Mutating an antibody Fv against a Luteimonas DUF2188 protein

The target is a DUF2188 domain-containing protein from Luteimonas.

Target sequence: MERNLVVIEPAPTGWRVADDLAGSDTFATKAKAILAAYALASERQQRTGRAVAIKMPDGWGGTMVVGAEA

Starting antibody Fv, numbered sequentially along each chain: VH: QVQLQESGPGLVKPSETLSVTCTVSGGSISSGNFIVGWIRQPPGKGLEWIGSISNSGRAYYNPSLKSRVTISVDTSKNQFSLKLSSVTAADTAVYYCARLAAISFGGRPMRHALYFDHWGQGTLVTVSS VL: DIQMTQSPSTLSASVGDSVTITCRASQSLDILLAWYQQKPGKAPKLLIYKLSTLQSGVPSRFSGSGSGTEFTLTISSLQPDDFATYYCQQLLELPWTFGQGTKLEIK

A model of the two together, with the target as the first chain:
């Protein structure tokens, strides 16, 4: 079970990166959202020492989970 | 340093299953997040991603091959494996395993399935009757 | 799927030249692009990731640039060791896809 999760999802004006511990930001492109999610997850893992996963659309109608799985 | 080494059958008959193993040395695949991708290259042609798998066993497959491919991991042997069924001459290629690298942001990298920073030497598998 | 198209397919040049290889993506990638070098009989070697970040040990005569859907690999002052085939790869989404390759040959 993942307890630290960053979520990338479509939004009306682009792509949203949501943090389960903080609010969310919206980005104009999927690429910018991915880069932001990676930066957020890396900073949290470095600061907290806990694994952080990123959940995002897989491009085929489903979702994929990436990031550190201990 | 971590190193990857492919081992395959060399020659496989049409309609059979080809199997390639990727043995990791210089480190344990059970230590931390370890993700391997499989890429193939027909002689004189370009690169095609087949699929990726983490040391936890979570796998993702190229839809073009998904019905015929299985990727697996055996942590006790420090190995990843690729099986491709129902092969034809079009499956003749050099088969590579490669480690997916993490993008580093401010120090500690997160290992992600993005790009391949360490490649094995490749093993040619020829499909011929 | 994101299609990656490289040009030219083959490029002839002399030692000391500067050359540019182009990669076009079917979708905007931002900086999510990598470049690989492959010599005959060898595995590909990562040169550049995140558009312009050099992998450790790669000479500074290699540089990457671009934006949106158009990307370039530039090799300044070509050395004999640089004659190889070059591939781009998109880093945005599955399935991971590569350009078809650009073969850089000695003139």
């Amino acid at each position: 079970m993942e307890r630290n999760l960053v979520v990338i999802e479509p939004a009306p004006t682009g792509w949203r990166v949501a943090d389960d511990l903080a609010g969310s930001d919206t980005f104009a492109t999927k690429a910018k959202a991915i880069l932001a999610a990676y930066a957020l997850a890396s900073e949290r893992q470095q600061r907290t020492g806990r694994a952080v996963a990123i959940k995002m659309p897989d491009g085929w109608g489903g979702t994929m989970v990436v990031g550190a799985e201990a | 340093q971590v190193q990857l080494q492919e081992s395959g059958p060399g020659l496989v008959k049409p309609s059979e299953t080809l199997s390639v193993t990727c043995t990791v040395s210089g480190g344990s695949i059970s230590s931390g997040n370890f993700i391997v991708g499989w890429i193939r290259q027909p002689p004189g042609k370009g690169l095609e991603w087949i699929g990726s798998i983490s040391n936890s066993g979570r796998a993702y497959y190229n839809p073009s091959l998904k019905s015929r491919v299985t990727i697996s991991v055996d942590t006790s042997k420090n190995q990843f494996s690729l099986k491709l069924s129902s092969v034809t001459a079009a499956d003749t290629a050099v088969y590579y395993c490669a480690r997916l690298a993490a993008i580093s942001f401010g120090g500690r990298p997160m290992r992600h399935a993005l790009y391949f920073d360490h490649w094995g030497q490749g093993t040619l598998v020829t499909v011929s009757s | 799927d994101i299609q990656m198209t490289q040009s030219p397919s083959t490029l002839s040049a002399s030692v000391g030249d500067s050359v540019t290889i182009t990669c076009r993506a079917s979708q905007s990638l931002d900086i999510l692009l990598a470049w690989y070098q492959q010599k005959p009989g060898k595995a590909p070697k990562l040169l550049i990731y995140k558009l312009s970040t050099l992998q450790s040990g790669v000479p500074s005569r290699f540089s990457g640039s671009g934006s949106g859907t158009e990307f370039t690999l530039t090799i300044s002052s070509l050395q004999p060791d640089d004659f190889a085939t070059y591939y781009c790869q998109q880093l945005l989404e599955l399935p991971w896809t590569f350009g078809q390759g650009t073969k850089l040959e000695i003139k």

All structures and binding outcomes here are computed from models of the interface, not measured.

Round 1. Heavy-chain G32F leaves predicted affinity about the same. The glycine, in CDR-H1, only grazes target A70, whereas the phenylalanine rests against target A51 and A68. The added nonpolar contact brings no evident benefit, and the starting design is kept.

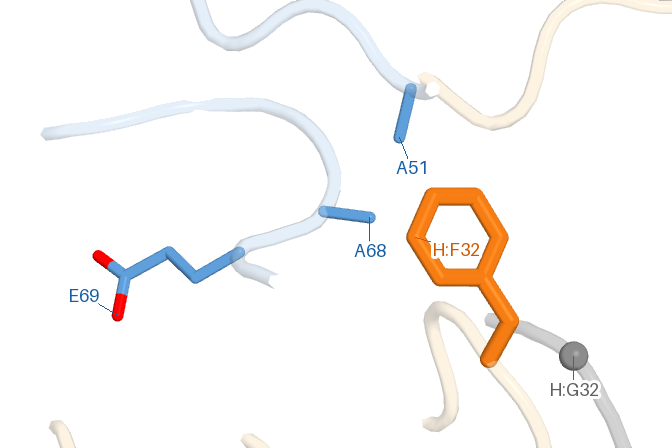
Heavy-chain G32F near target A51, A68 and E69, with the old side chain gray, the new one orange and target residues blue. Only one of the repeated predictions is pictured each time, with dashes for its possible hydrogen bonds; the text follows the consensus of the predictions, so the two can differ.

Round 2. Light-chain E93Y is predicted to weaken binding. The CDR-L3 glutamate forms a salt bridge with target K30, which a neutral tyrosine cannot reproduce. The variant has no reliable modeled pose, but the lost charge pairing is a likely cause, and E93 stays.

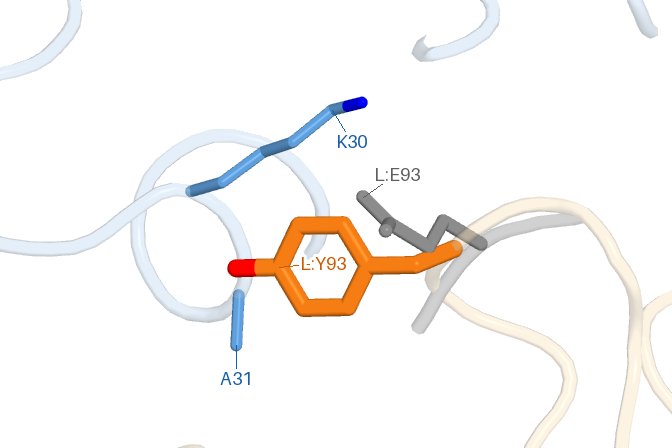
Light-chain E93Y with target K30 and A31.

Round 3. With heavy-chain G32I, predicted binding is essentially unchanged. Isoleucine makes no lasting contact with the target, although the neighboring heavy-chain N33 now lies against target G67. The mutation is not kept.

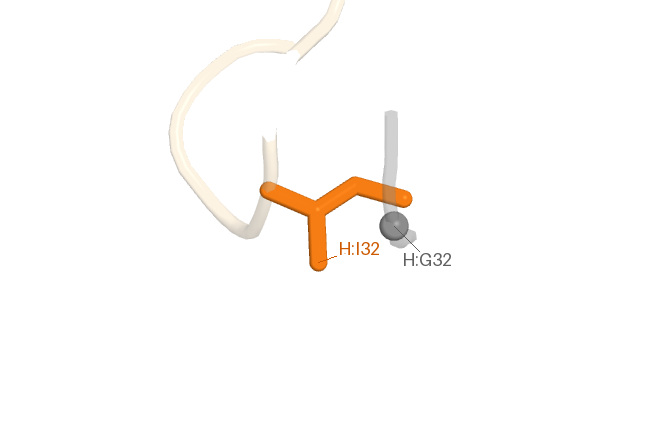
Heavy-chain G32I, with no target residue near enough to be drawn.

Round 4. Heavy-chain S56P makes little difference to predicted affinity. Neither serine nor the more rigid proline engages the target consistently from this CDR-H2 position. Elsewhere, heavy-chain W49 comes to rest on target W60, without apparent gain, and the serine is retained.

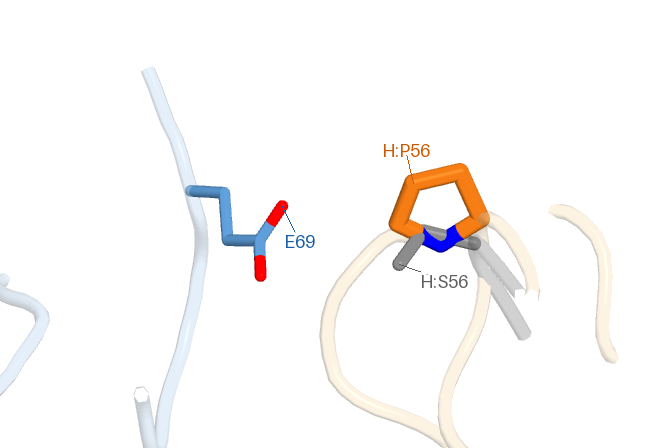
Heavy-chain S56P near target E69, with the old binder laid onto the new pose.

Round 5. Heavy-chain N33A is predicted to bind about as tightly as the best design so far. The CDR-H1 asparagine skims target G67, A68 and E69, while alanine sits against E69. The amide therefore seems to contribute little, but removing it offers no advantage, and N33 remains.

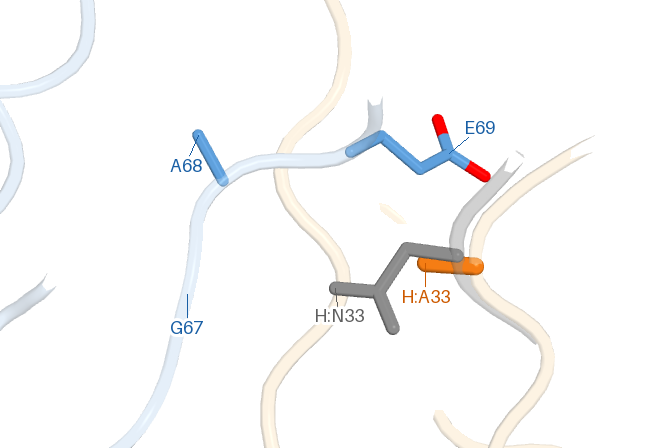
Heavy-chain N33A with target G67, A68 and E69.

Round 6. Heavy-chain G32N leaves predicted affinity level and is set aside. Asparagine finds no steady partner where glycine brushed target A70. Aromatic, branched and polar replacements have now fared alike, suggesting that this position lies outside the working part of the interface.

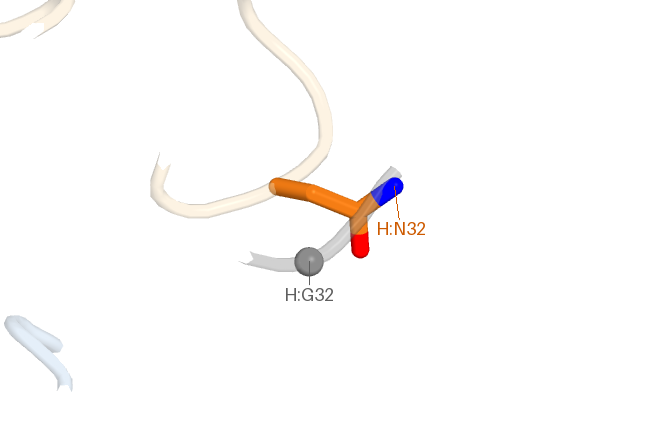
Heavy-chain G32N, with no target residue close enough to be shown.

Round 7. Heavy-chain L114R is predicted to strengthen binding, and the variant becomes the best design so far. The CDR-H3 leucine lay against target Y38, but the arginine has no stable target contact, and the pose shifts. The backbone of heavy-chain G106 gains a hydrogen bond to target S42, while heavy-chain R108 settles against target Y38 and hydrogen-bonds to the backbone of target V52. In exchange, heavy-chain F105 leaves Y38, and heavy-chain Y60 loses its contact with target M64 and its hydrogen bond to the target V65 backbone. The benefit seems to be indirect, arising from how the loop now sits.

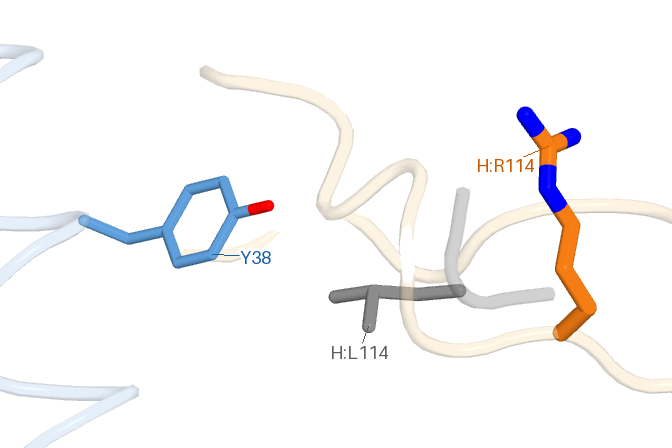
Heavy-chain L114R with target Y38.

Round 8. Predicted affinity falls with heavy-chain R108N, and no dependable pose emerges. The long CDR-H3 arginine lies along target Y38 and reaches the backbone of target V52. Asparagine can also donate hydrogen bonds, but it is probably too short to cover the same surface. Arginine is retained.

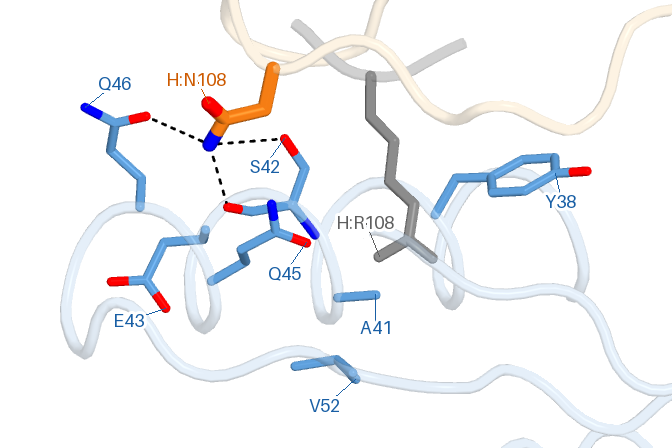
Heavy-chain R108N with target Y38, A41, S42, E43, Q45, Q46 and V52.

Round 9. Heavy-chain R108M has little effect on predicted binding. Methionine gives up the hydrogen bond to target V52 but nestles against Y38, A41 and S42 on the target helix. Taken with the asparagine result, this suggests that length and nonpolar contact matter more here than positive charge. The design keeps R108.

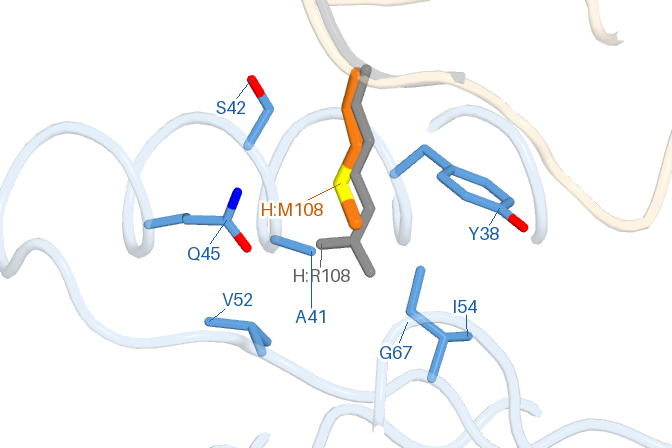
Heavy-chain R108M with target Y38, A41, S42, Q45, V52, I54 and G67.

Round 10. Light-chain L32F is predicted to bind more tightly and is carried forward. In the pose adopted since round 7, this CDR-L1 leucine touches target A31. Phenylalanine reaches both A31 and target L35, one helical turn along, although light-chain L92 loses contact with target K30. The larger ring plausibly covers this hydrophobic face more completely.

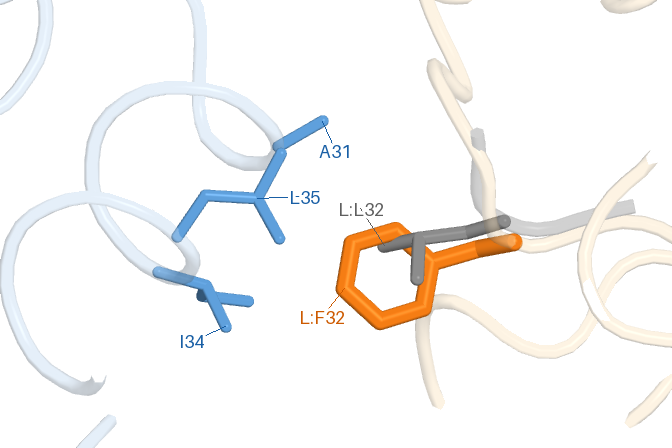
Light-chain L32F with target A31, I34 and L35.

Round 11. Predicted affinity rises with heavy-chain G106A, which joins the best design so far. Both residues hydrogen-bond to target S42 through their backbone, so the contacts do not explain the gain. Alanine allows fewer backbone conformations than glycine and may steady CDR-H3 in its bound shape.

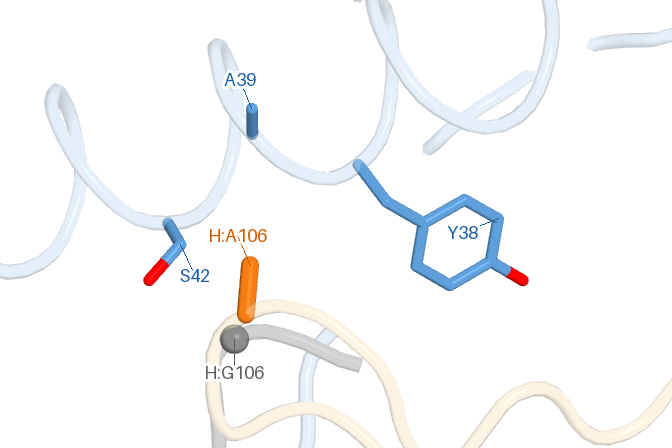
Heavy-chain G106A with target Y38, A39 and S42.

Round 12. Heavy-chain F105M is predicted to weaken binding greatly. In the best design so far, this CDR-H3 phenylalanine presses against target L35; with methionine, the complex cannot be modeled with confidence. Both side chains are hydrophobic, so the broad, rigid shape of the ring may be what counts. F105 stays.

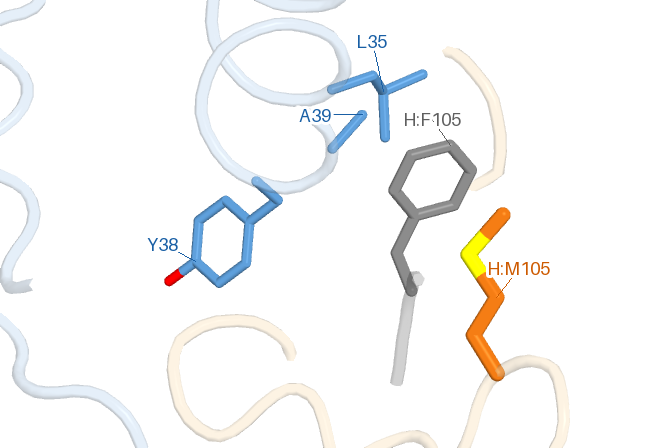
Heavy-chain F105M with target L35, Y38 and A39, the variant laid onto the earlier design's pose.

Round 13. Light-chain I31R is predicted to bind more weakly and is dropped. Isoleucine and arginine both contact target L35 from CDR-L1, so no lost partner accounts for the result. A flexible, charged side chain may simply suit this nonpolar spot less well than a compact hydrophobic one.

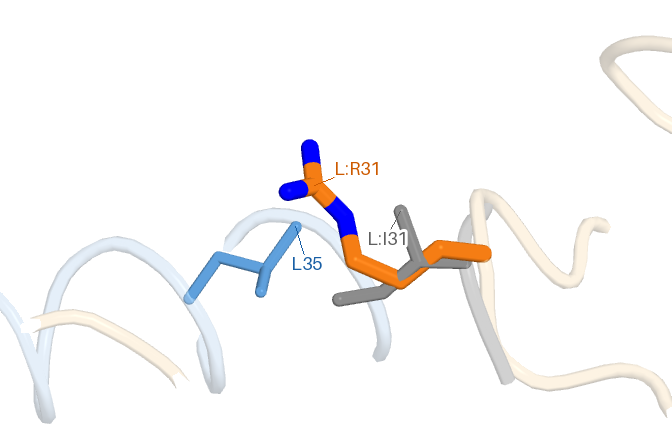
Light-chain I31R with target L35.

Round 14. Heavy-chain R108H is combined with light-chain S28T, L92T and L94R, and predicted affinity falls sharply. Beforehand, heavy-chain R108 lies across target Y38, A41 and S42 and hydrogen-bonds to target Q45 and the V52 backbone. Light-chain S28, L92 and L94 rest on target T29, A31 and W60, respectively. The variant has no trustworthy pose. Shortening the arginine or replacing either leucine with a polar residue could be responsible, but the effects cannot be separated. None of these mutations is kept.

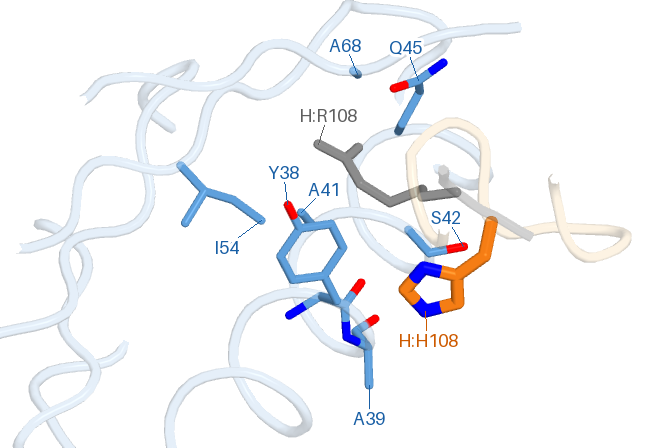
Heavy-chain R108H with target Y38, A39, A41, S42, Q45, I54 and A68, the variant laid onto the earlier design's pose.

Round 15. Heavy-chain Y60S, P109L, R111P and R114L together are predicted to strengthen binding, and all are carried forward. In CDR-H3, P111 trades the arginine's salt bridge with target E69 for nonpolar contact with V66, on a target strand, and the adjacent heavy-chain H112 gains a hydrogen bond to target Y38. Heavy-chain position 109 only grazes Y38 with either residue, and positions 60 and 114 have no steady target contact before or after. Proline may help shape the loop, but no single mutation can be credited. R114L reverses round 7, so that arginine appears dispensable in this new setting.

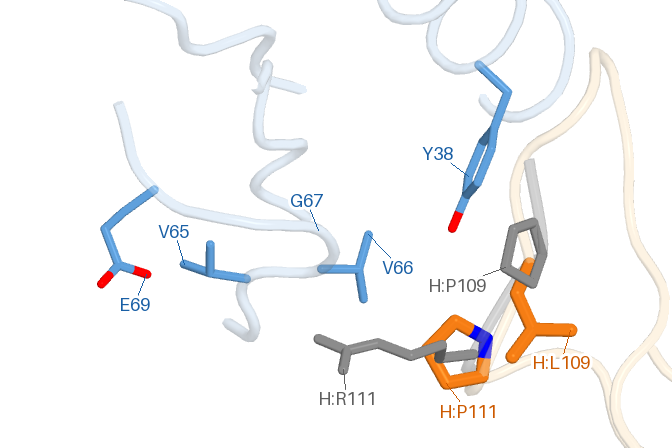
Heavy-chain R111P and P109L with target Y38, V65, V66, G67 and E69.

Round 16. Heavy-chain F105Q causes a large fall in predicted affinity and yields no reliable pose. It replaces the ring that lies on target L35 with a flexible, polar side chain. Since nonpolar methionine also fares badly, polarity is unlikely to be the whole explanation, and loss of the ring is the common factor. Phenylalanine is retained.

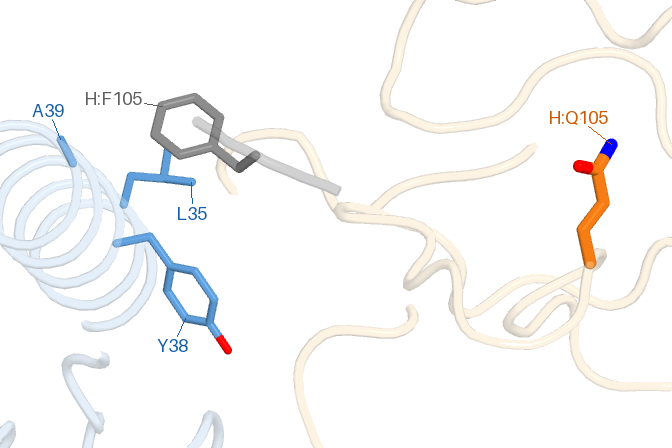
Heavy-chain F105Q with target L35, Y38 and A39, the variant laid onto the earlier design's pose.

Round 17. Light-chain D30V is predicted to bind far more weakly. The CDR-L1 aspartate forms a salt bridge with target K32 and also touches target L35. Valine might suit the leucine, but it cannot pair with the lysine. The variant's pose is uncertain, though loss of the charge is a reasonable explanation, and D30 stays.

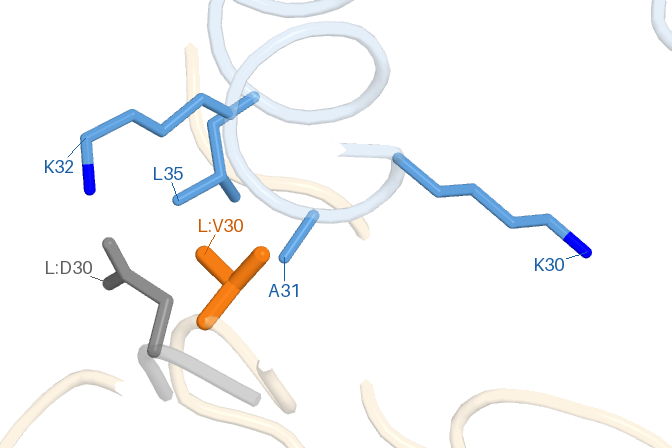
Light-chain D30V with target K30, A31, K32 and L35, the variant laid onto the earlier design's pose.

Round 18. Heavy-chain F105L and A106D, made together with light-chain L29V and F32V, are predicted to weaken binding severely. The set removes the heavy-chain F105 ring from target L35 and the light-chain F32 ring from target A31, I34 and L35. It also puts a charge on heavy-chain 106, whose backbone bonds to target S42, and shortens light-chain L29, which only brushes A31. No credible pose results. Losing the rings fits earlier rounds as an explanation, but no mutation is isolated, and the set is discarded.

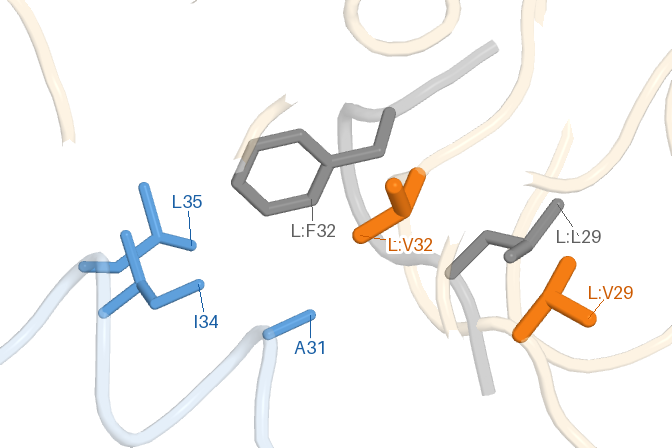
Light-chain F32V and L29V with target A31, I34 and L35.

The best design overall is that of round 15. It carries heavy-chain Y60S, G106A, P109L and R111P with light-chain L32F, has a confidently modeled interface, and is predicted to bind far more tightly than the starting Fv.

Final sequence: VH: QVQLQESGPGLVKPSETLSVTCTVSGGSISSGNFIVGWIRQPPGKGLEWIGSISNSGRASYNPSLKSRVTISVDTSKNQFSLKLSSVTAADTAVYYCARLAAISFAGRLMPHALYFDHWGQGTLVTVSS VL: DIQMTQSPSTLSASVGDSVTITCRASQSLDIFLAWYQQKPGKAPKLLIYKLSTLQSGVPSRFSGSGSGTEFTLTISSLQPDDFATYYCQQLLELPWTFGQGTKLEIK

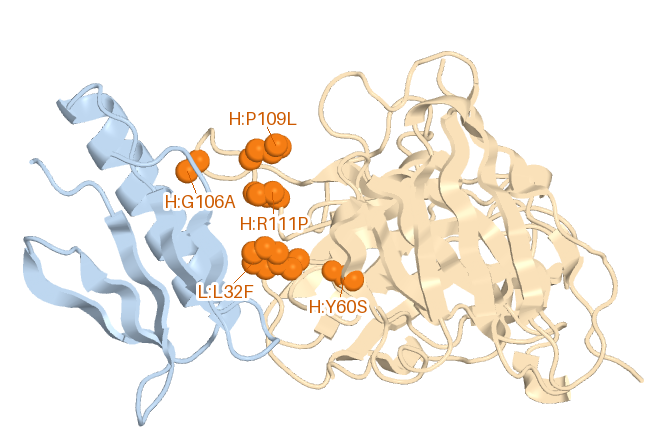
The whole final complex, with the target pale blue, the binder pale orange and side chains that differ from the start as orange spheres.

The predictions favor a binder that covers the target's helical face from K30 to Q45. Its hydrophobic patch of A31, I34 and L35 is best served by phenylalanine at light-chain 32 and heavy-chain 105, with isoleucine at light-chain 31. Beside it, target K30 and K32 favor acidic partners, supplied by light-chain E93 and D30.

Farther along, target Y38, A41 and S42 favor a long side chain at heavy-chain 108, either arginine or methionine, with alanine preferred to glycine at heavy-chain 106. The final model also places heavy-chain M110 and H112 on target Y38, heavy-chain P111 on target V66, and light-chain L92 and L94 on target A31 and W60, although none of these is tested alone.

The predictions argue against removing either acidic residue, giving up the phenylalanine rings, placing arginine at light-chain 31 or shortening heavy-chain 108 to asparagine. The mutations tried at heavy-chain 32, 33 and 56 offer no predicted gain, so the positions that carry this interface appear to lie in CDR-H3, CDR-L1 and CDR-L3.